Changing a minibinder against a NUDIX domain protein

A phenylalanine stands out among the valines on the strands that form this binding site, with charged residues around its edges. The target is a NUDIX domain-containing protein from Bacillales, possibly just one domain of it, and the binder is a helical minibinder of 84 residues.

Target sequence: MNFPVSIKGIIIREDNVLLLKNERNEWELPGGRLEKGEAPQKCLIREIKEELNIDCTVKQLVDTWVYEVLPGKQVFIVIYYCECDDFSQLKISEEHVEYGWVSLSKLKQSQIPEGYLNSIFKVI

Starting binder: NMNLTEKKQLLRRYYKEFVAELLRDLGGPIVGKDENLAEARAENEEILEGDVPGMTEIETRSAALEVKLNLFLAIMAAQEAADQ

The two are predicted to dock like this:
Amino acid sequence: MNFPVSIKGIIIREDNVLLLKNERNEWELPGGRLEKGEAPQKCLIREIKEELNIDCTVKQLVDTWVYEVLPGKQVFIVIYYCECDDFSQLKISEEHVEYGWVSLSKLKQSQIPEGYLNSIFKVI
Amino acid sequence: NMNLTEKKQLLRRYYKEFVAELLRDLGGPIVGKDENLAEARAENEEILEGDVPGMTEIETRSAALEVKLNLFLAIMAAQEAADQ
């Protein structure tokens, strides 16, 4: 069974959610692939630091769902709520072209997979 | 304001729902006596039987999701061990 796992984090500031834009021009939550033997919360902290250069605290588990990225290509998505006290050093890595603070009121108009949208609205 | 009985009923309802989702996603029942599965089942029993005063419905749902996640990760670990 080939079932990769990605650990994603919801970070909210003043009614905006922190998102990264991928190569398909779609918004996604920050986070990444769980490595063998790695605890999910440790994975999330590591990936957010790598992608955005910020230090976050992992809070409650919000959602899990299976994302079929392509036919027969499934990823098990695990989503936590996260808190971060200091965004002053926020800097996107070369891995992503763009980040954005996207208004919660405009999320449904954004190009974002429905699964991430559904998860974000379970927090608010 | 849920009492302990109502909280346990809600937690087990979420657990049943989330485990059903997991089984559909994996395409079959969870089988085996692997050590990883045994550890996950023991941890999940503590979560399901825990007496956590003041737990909200959101926190209760999150606890049930943790049970689901523990099972999923244990299944992946057990399958990898079997493939070696």
């Amino acid at each position: 069974m080939n079932f990769p796992v990605s650990i994603k984090g919801i970070i909210i500031r003043e009614d905006n959610v922190l998102l990264l834009k991928n190569e398909r021009n779609e918004w996604e939550l920050p986070g990444g692939r769980l490595e063998k033997g790695e605890a999910p919360q440790k994975c999330l902290i590591r990936e957010i630091k790598e992608e955005l250069n910020i230090d976050c605290t992992v809070k409650q588990l919000v959602d899990t769902w299976v994302y079929e990225v392509l036919p027969g290509k499934q990823v098990f998505i695990v989503i936590y709520y996260c808190e971060c006290d200091d965004f002053s050093q926020l800097k996107i890595s070369e891995e992503h072209v763009e980040y954005g603070w996207v208004s919660l009121s405009k999320l449904k108009q954004s190009q974002i997979p429905e699964g991430y949208l559904n998860s974000i609205f379970k927090v608010i | 304001n849920m009492n302990l009985t109502e909280k346990k009923q809600l937690l087990r309802r979420y657990y049943k729902e989330f485990v059903a989702e997991l089984l559909r996603d994996l395409g079959g029942p969870i089988v085996g006596k692997d050590e990883n599965l045994a550890e996950a089942r023991a941890e999940n029993e503590e979560i399901l039987e825990g007496d956590v005063p003041g737990m909200t419905e959101i926190e209760t749902r999150s606890a049930a999701l943790e049970v689901k996640l523990n099972l999923f990760l244990a299944i992946m670990a057990a399958q990898e061990a079997a493939d070696q």

All structures and binding effects described here are computed, and none is measured. The binder's third helix makes most of the starting contacts, with help from its first. Changes are always in the binder and are made on the best design so far, initially the starting one. Target residues are identified as such.

1. L26I and L65K alter both contacting helices. L26 rests on target F3, and L65 on target L61 and V62. The variant is predicted to leave the binder far less able to bind. No reliable pose emerges. A charged lysine probably suits that nonpolar patch poorly, although the isoleucine may share the blame.

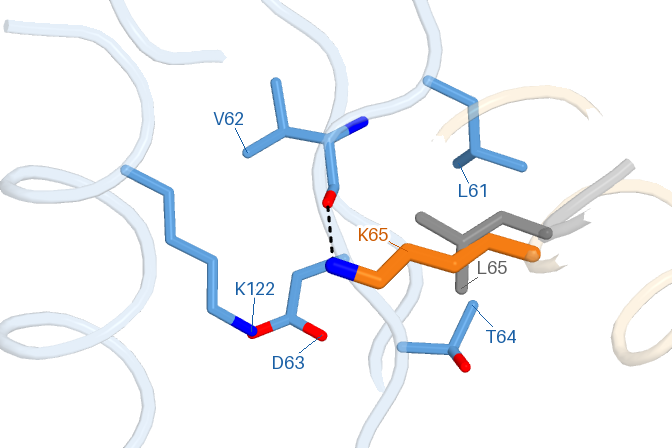
L65K beside target L61, V62, D63, T64 and K122, with the old side chain gray, the new one orange and target residues blue. Each close-up shows one of several predicted models, with close polar atoms joined by dashes; the text counts only contacts that most of the models share.

2. I58F and D83E replace third-helix residues that have no lasting contact with the target. Predicted affinity improves, and this becomes the best design so far. F58 lies against target Q60 and V62, while E83 only grazes target M1. The ring plausibly extends the buried surface, though the two changes are not tested separately.

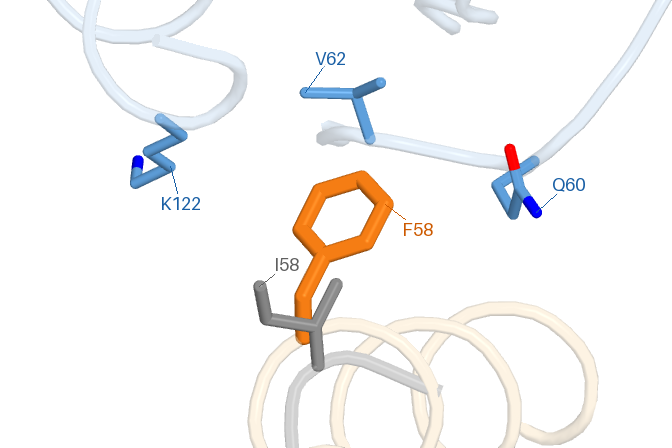
I58F with target Q60, V62 and K122.

3. L65V and F72L shrink two third-helix side chains. L65 touches target L61, V62 and D63, and F72 touches target F3, V5 and F76. The modelled form performs much worse than the best design so far, and its placement becomes uncertain. Shorter side chains may leave gaps at the center of the interface.

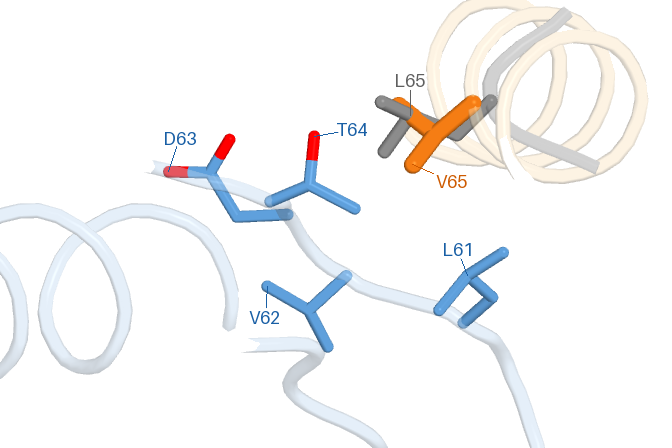
L65V near target L61, V62, D63 and T64.

4. L73F enlarges a third-helix leucine that sits against target P40. Given this change, the binder is expected to bind about as before, so it is not kept. The ring reaches target L34 as well as P40, and binder L22 meets target F76. There seems to be room for phenylalanine, but more contact does not automatically bring a benefit.

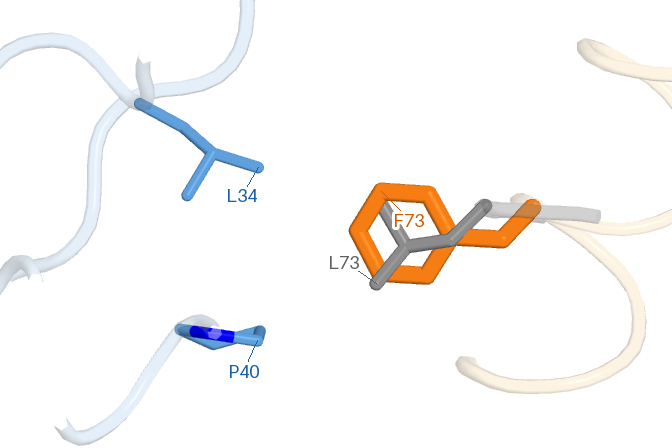
L73F with target L34 and P40.

5. Here L26F, K68M and F72I are examined. L26 touches target F3, K68 hydrogen-bonds to target T64 and leans on F76, and F72 contacts target F3, V5 and F76. Predicted binding is greatly diminished. The binder shifts: F26 meets target M1, while M68 and I72 hold no stable contact. Binder E66 gains target L61, but binder E80 loses its salt bridge to target K36. Giving up both a hydrogen bond and a central ring may unseat the helix.

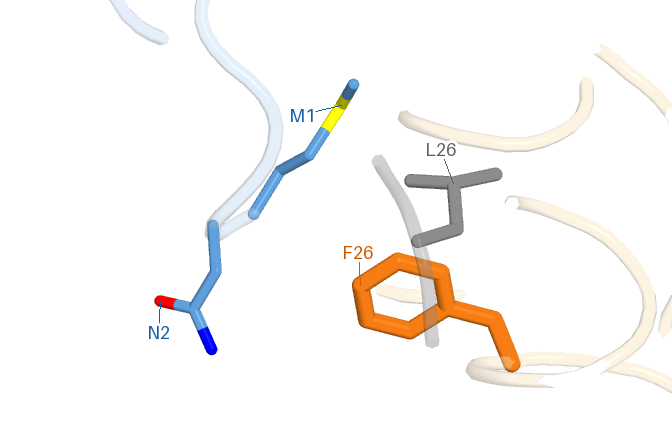
L26F near target M1 and N2, with the old binder superimposed on the new pose.

6. L69I, L73M and E83Y all lie in the third helix. L69 touches target L61 and V78, L73 touches target P40, and E83 brushes target M1. The variant is expected to be much less able to bind. I69 keeps its partners and adds target T64, M73 moves to target V5 and L34, and Y83 finds no regular partner. Binder F58 leaves target V62. The contacts do not clearly explain so large a drop.

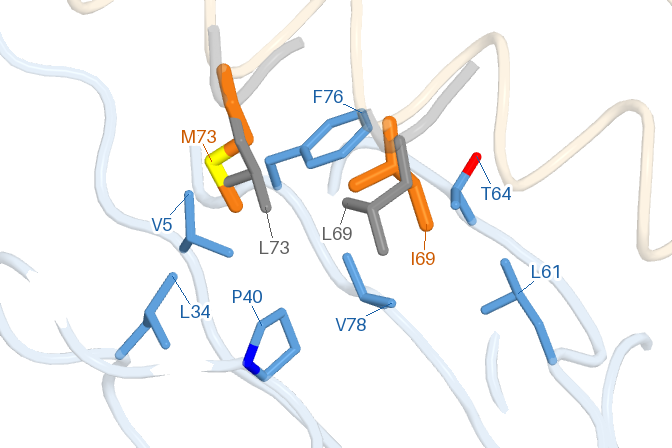
L69I and L73M among target V5, L34, P40, L61, T64, F76 and V78.

7. S62T, E80R and E83W come together. S62 hydrogen-bonds to the backbone of target L61, E80 forms a salt bridge with target K36, and E83 skims target M1. Computed affinity declines sharply. W83 settles on target M1 and binder E66 on target L61, but T62 loses the hydrogen bond and R80 the salt bridge. Binder F58 and L73 also leave target V62 and P40, respectively. Arginine should repel the target's lysine, one likely cost among several.

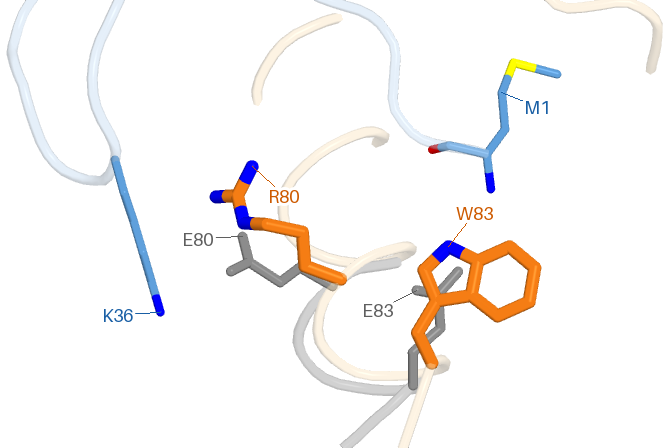
E83W and E80R with target M1 and K36.

8. F58M, E66F and F72L remove two rings and add another. F58 covers target Q60 and V62, E66 grazes target L61, and F72 spans target F3, V5 and F76. This form is predicted to perform far worse than the best design so far. M58 and F66 make only glancing contacts, and L72 retains just target F76. Binder L26 loses target F3, although binder L22 and M76 pick up target F76 and V5, respectively. These scattered gains apparently cannot replace what the original rings cover.

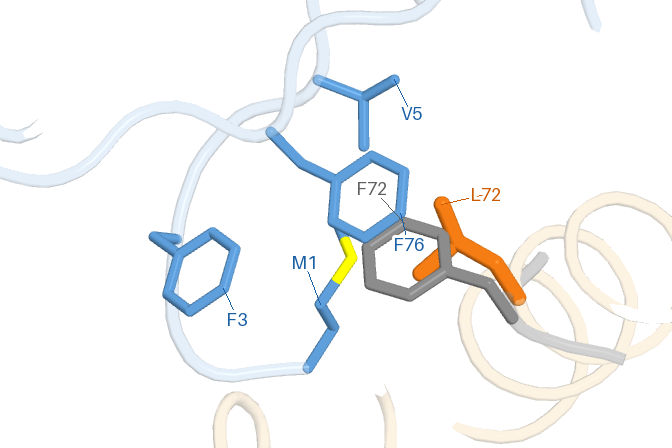
F72L with target M1, F3, V5 and F76.

9. N44L changes a second-helix asparagine that makes no sustained target contact. With it, the binder is predicted to bind much worse. No dependable pose is found, and the interface contacts offer no explanation. The asparagine may help maintain the binder's own fold.

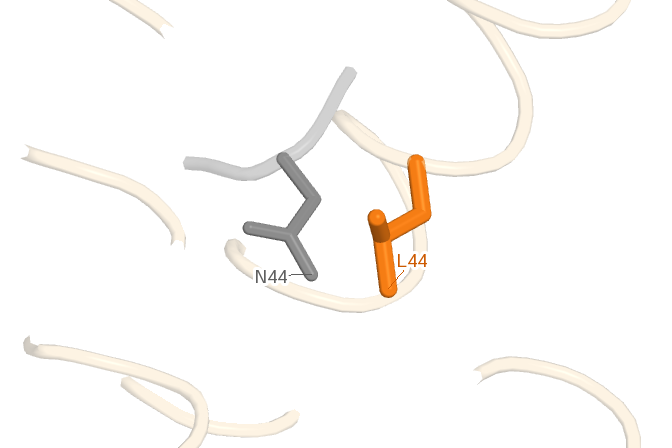
N44L, with the variant overlaid on the earlier pose and no target residue close enough to draw.

10. The next variant combines S62K, L69Y and E80R. S62 bonds to the backbone of target L61, L69 nestles against target L61 and V78, and E80 pairs with target K36. Modelled binding is severely diminished, and the binder has no convincing placement. Tyrosine may crowd the leucine's space, lysine may be too long to stand in for serine, and arginine again brings positive charge toward target K36.

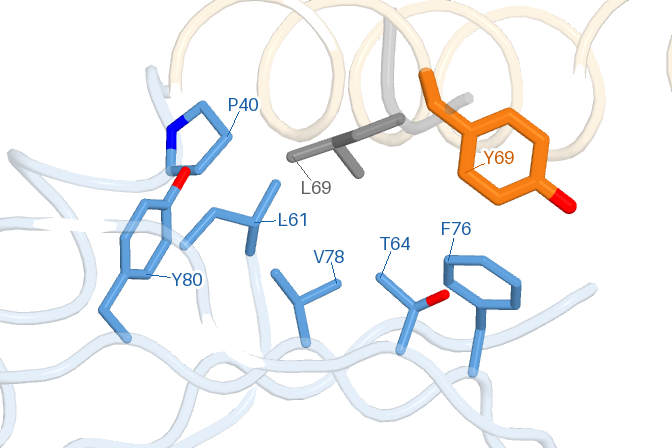
L69Y overlaid on the earlier pose, among target P40, L61, T64, F76, V78 and Y80.

11. D25N, K68Q and M76R each alter a charge. D25, in the first helix, touches target V66; K68 bonds to target T64 and touches F76; M76 lightly brushes target M1 and F3. The variant is expected to be far less able to bind. Its pose is unresolved. Glutamine may fall short of the lysine's reach, or arginine may sit badly beside nonpolar residues.

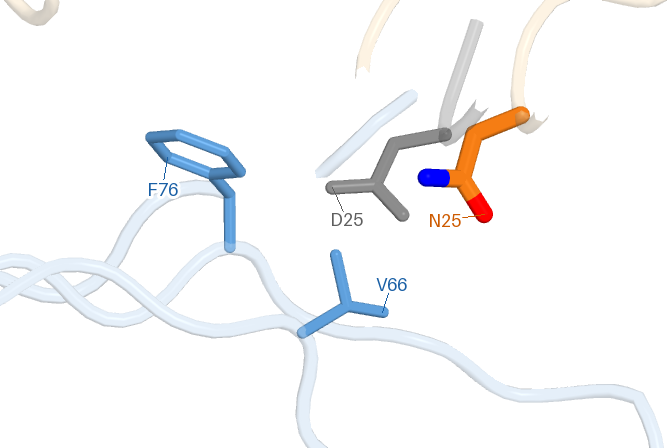
D25N overlaid on the earlier pose, near target V66 and F76.

12. F72L and L73Y change neighbors that touch target F3, V5 and F76, and target P40, respectively. Predicted affinity falls steeply, with no trustworthy pose. Since phenylalanine is tolerated at binder position 73, a ring there is unlikely to be the problem in itself. Tyrosine's hydroxyl in a nonpolar setting, or the loss of F72, seems more likely.

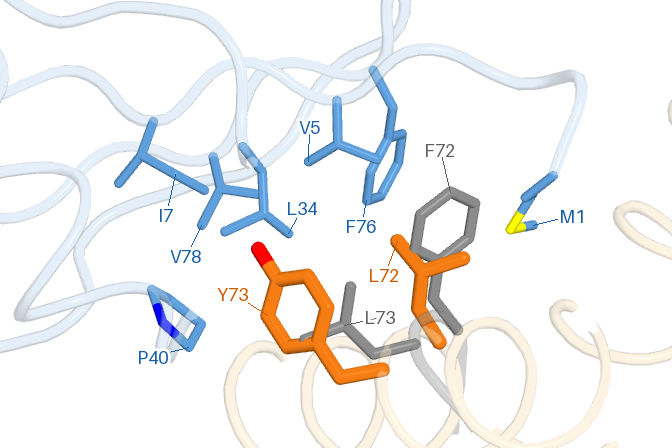
L73Y and F72L among target M1, V5, I7, L34, P40, F76 and V78.

13. E80L replaces the glutamate that both lies against target K36 and forms a salt bridge with it. The computed form performs far worse than the best design so far. Leucine still touches the lysine but cannot pair with its charge. Because this change stands alone, it strongly suggests that the salt bridge matters.

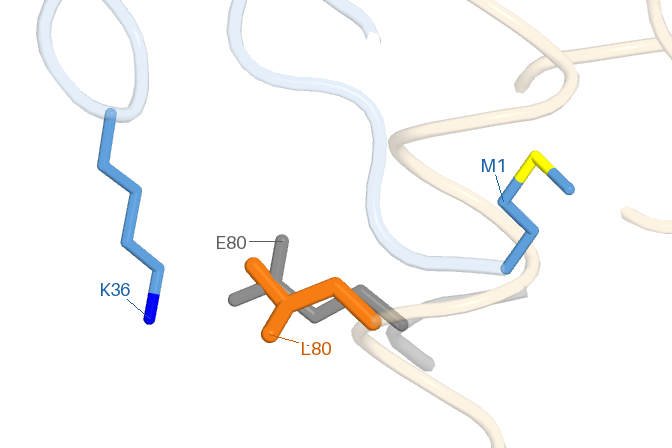
E80L with target M1 and K36.

14. I47A in the second helix joins T60I and L73F in the third. I47 and T60 have no persistent target contact, while L73 touches target P40. Given these changes, the binder is predicted to bind better, and this becomes the best design so far. F73 contacts target L34 and P40, and binder L22, S62 and E66 gain contact with target F76, Q60 and L61, respectively. A47 and I60 stay off the interface. L73F alone makes little difference, so one or both probably help indirectly, perhaps by adjusting how the helices sit together.

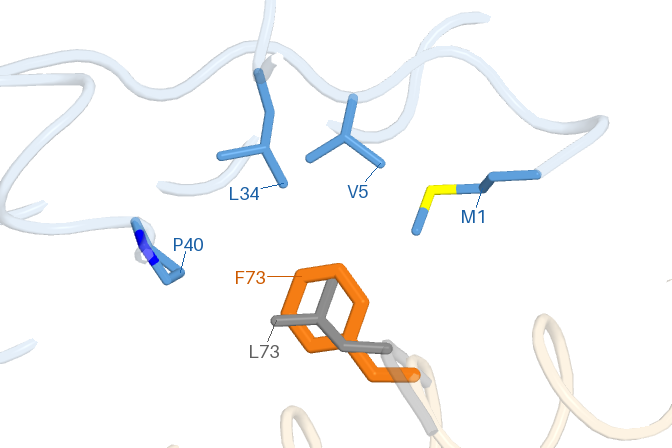
L73F with target M1, V5, L34 and P40.

15. Here N36L is examined, at a second-helix position without steady target contact. Predicted binding is enhanced, and the change is carried forward. L36 also stays clear of the target. Binder K68 adds a hydrogen bond to the backbone of target T64, while binder S62 loses its packing against target Q60. Leucine favors helices more than asparagine does and may steady the binder.

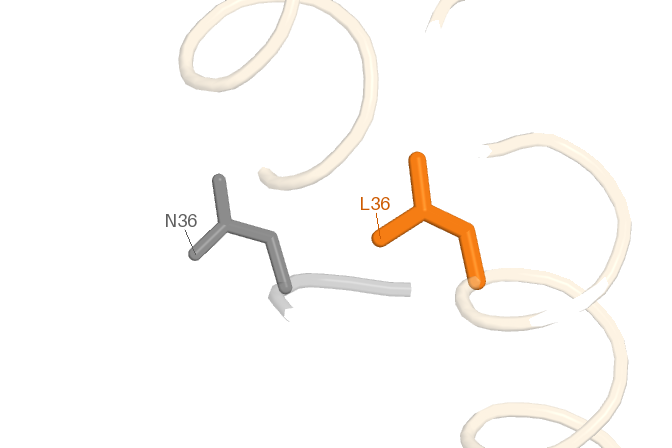
N36L, with the old binder superimposed on the new pose and no target residue close enough to draw.

16. L26V and L65F change the leucine on target F3 and the leucine on target L61, V62 and D63. The variant is predicted to be about as able to bind as the best design so far, and is not kept. V26 touches target M1 instead, F65 additionally reaches target K122, and binder S62 regains target Q60. Binder R61 trades its hydrogen bond to target V62 and salt bridge with D63 for a bond to the backbone of target K122, and no longer holds its charge close to that lysine's. The gains and losses may cancel.

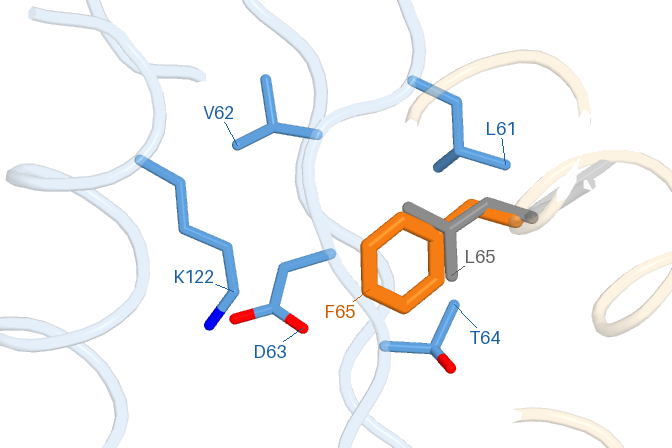
L65F with target L61, V62, D63, T64 and K122.

17. F58N and K68Y replace the ring on target Q60 and V62 and the lysine that hydrogen-bonds to target T64, including its backbone. Modelled affinity declines greatly. N58 merely grazes target K122, Y68 lies against target T64 and F76 without those bonds, and binder L22 loses target F76. Both the lost ring and the lost hydrogen bonds could contribute.

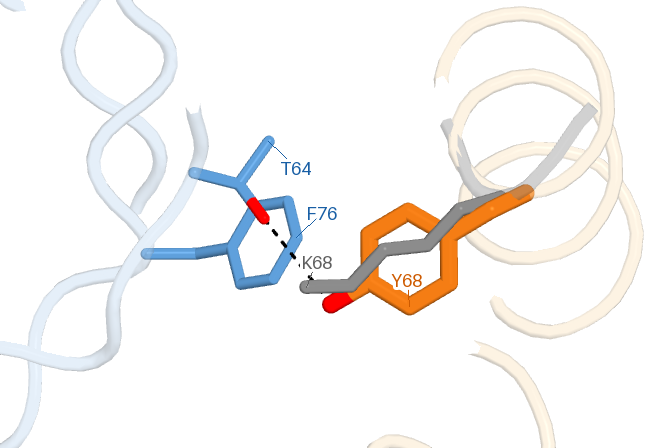
K68Y with target T64 and F76.

18. E57K reverses a charge in the third helix, at a position with no regular target contact. The predicted form performs on a par with the best design so far, which stays in place. K57 finds no partner either, so charge here probably matters little.

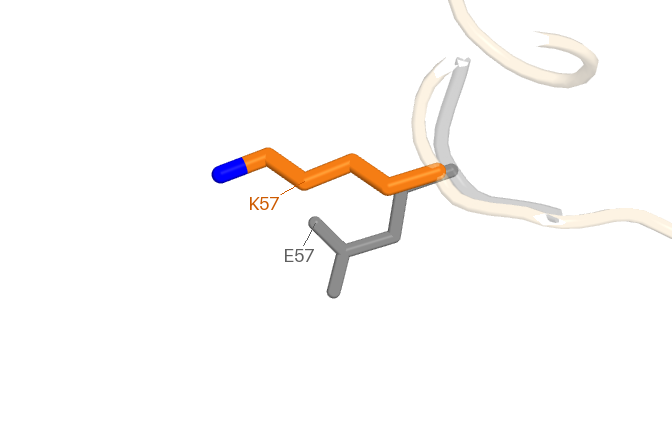
E57K, with no target residue close enough to draw.

19. F73A removes the ring that now rests on target V5, L34 and P40. With this change, the binder is predicted to bind worse, and it is not kept. Alanine maintains none of those contacts. Leucine and phenylalanine fare similarly here, so the patch appears to need nonpolar bulk more than a ring specifically.

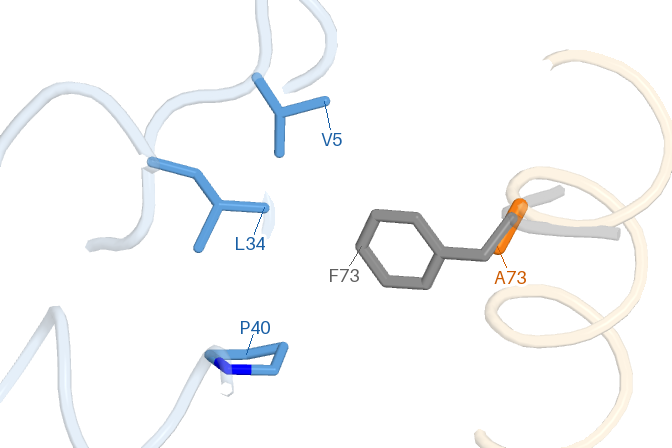
F73A with target V5, L34 and P40.

The best design overall is variant 15, carrying N36L, I47A, I58F, T60I, L73F and D83E. It is predicted to bind far better than the starting binder, and its interface is modelled with confidence.

Final binder: NMNLTEKKQLLRRYYKEFVAELLRDLGGPIVGKDELLAEARAENEEALEGDVPGMTEFEIRSAALEVKLNLFFAIMAAQEAAEQ

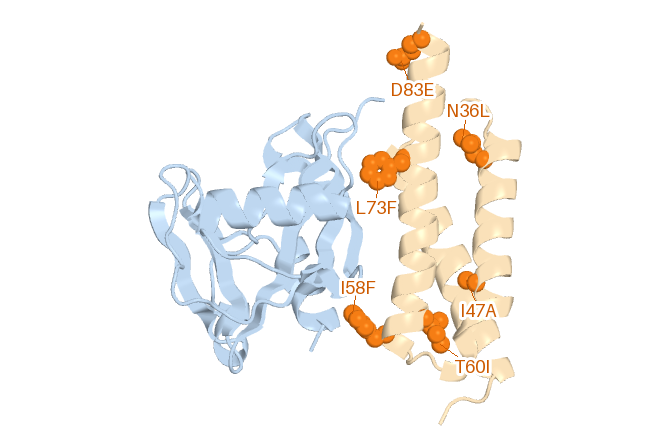
The final complex, with the target pale blue, the binder pale orange and side chains that differ from the start as orange spheres.

For this target, the predictions favor a helix that lays large nonpolar side chains along the site. Binder F58 covers target Q60 and V62, leucine at 65 (or possibly phenylalanine) covers target L61 to D63, and L69 sits on target L61 and V78. Binder F72 spans target F3, V5 and F76; every variant replacing it fares much worse, though always alongside other changes. Position 73 suits leucine or phenylalanine near target P40. From the first helix, L22, D25 and L26 add contacts with target F76, V66 and F3, respectively.

The predictions also favor matched polar partners, most clearly binder E80 with target K36. The best design keeps binder K68 bonded to target T64, binder S62 bonded to target Q60 and the L61 backbone, and binder R61 paired with target D63, though that last pairing seems exchangeable. Away from the interface, they favor L36, retaining N44, and A47 and I60 in combination with F73. They argue against losing the acid at binder position 80 or cutting position 73 down to alanine and, less directly, against shrinking 58, 65 or 72, replacing K68, or putting charges and hydroxyls into the nonpolar contacts.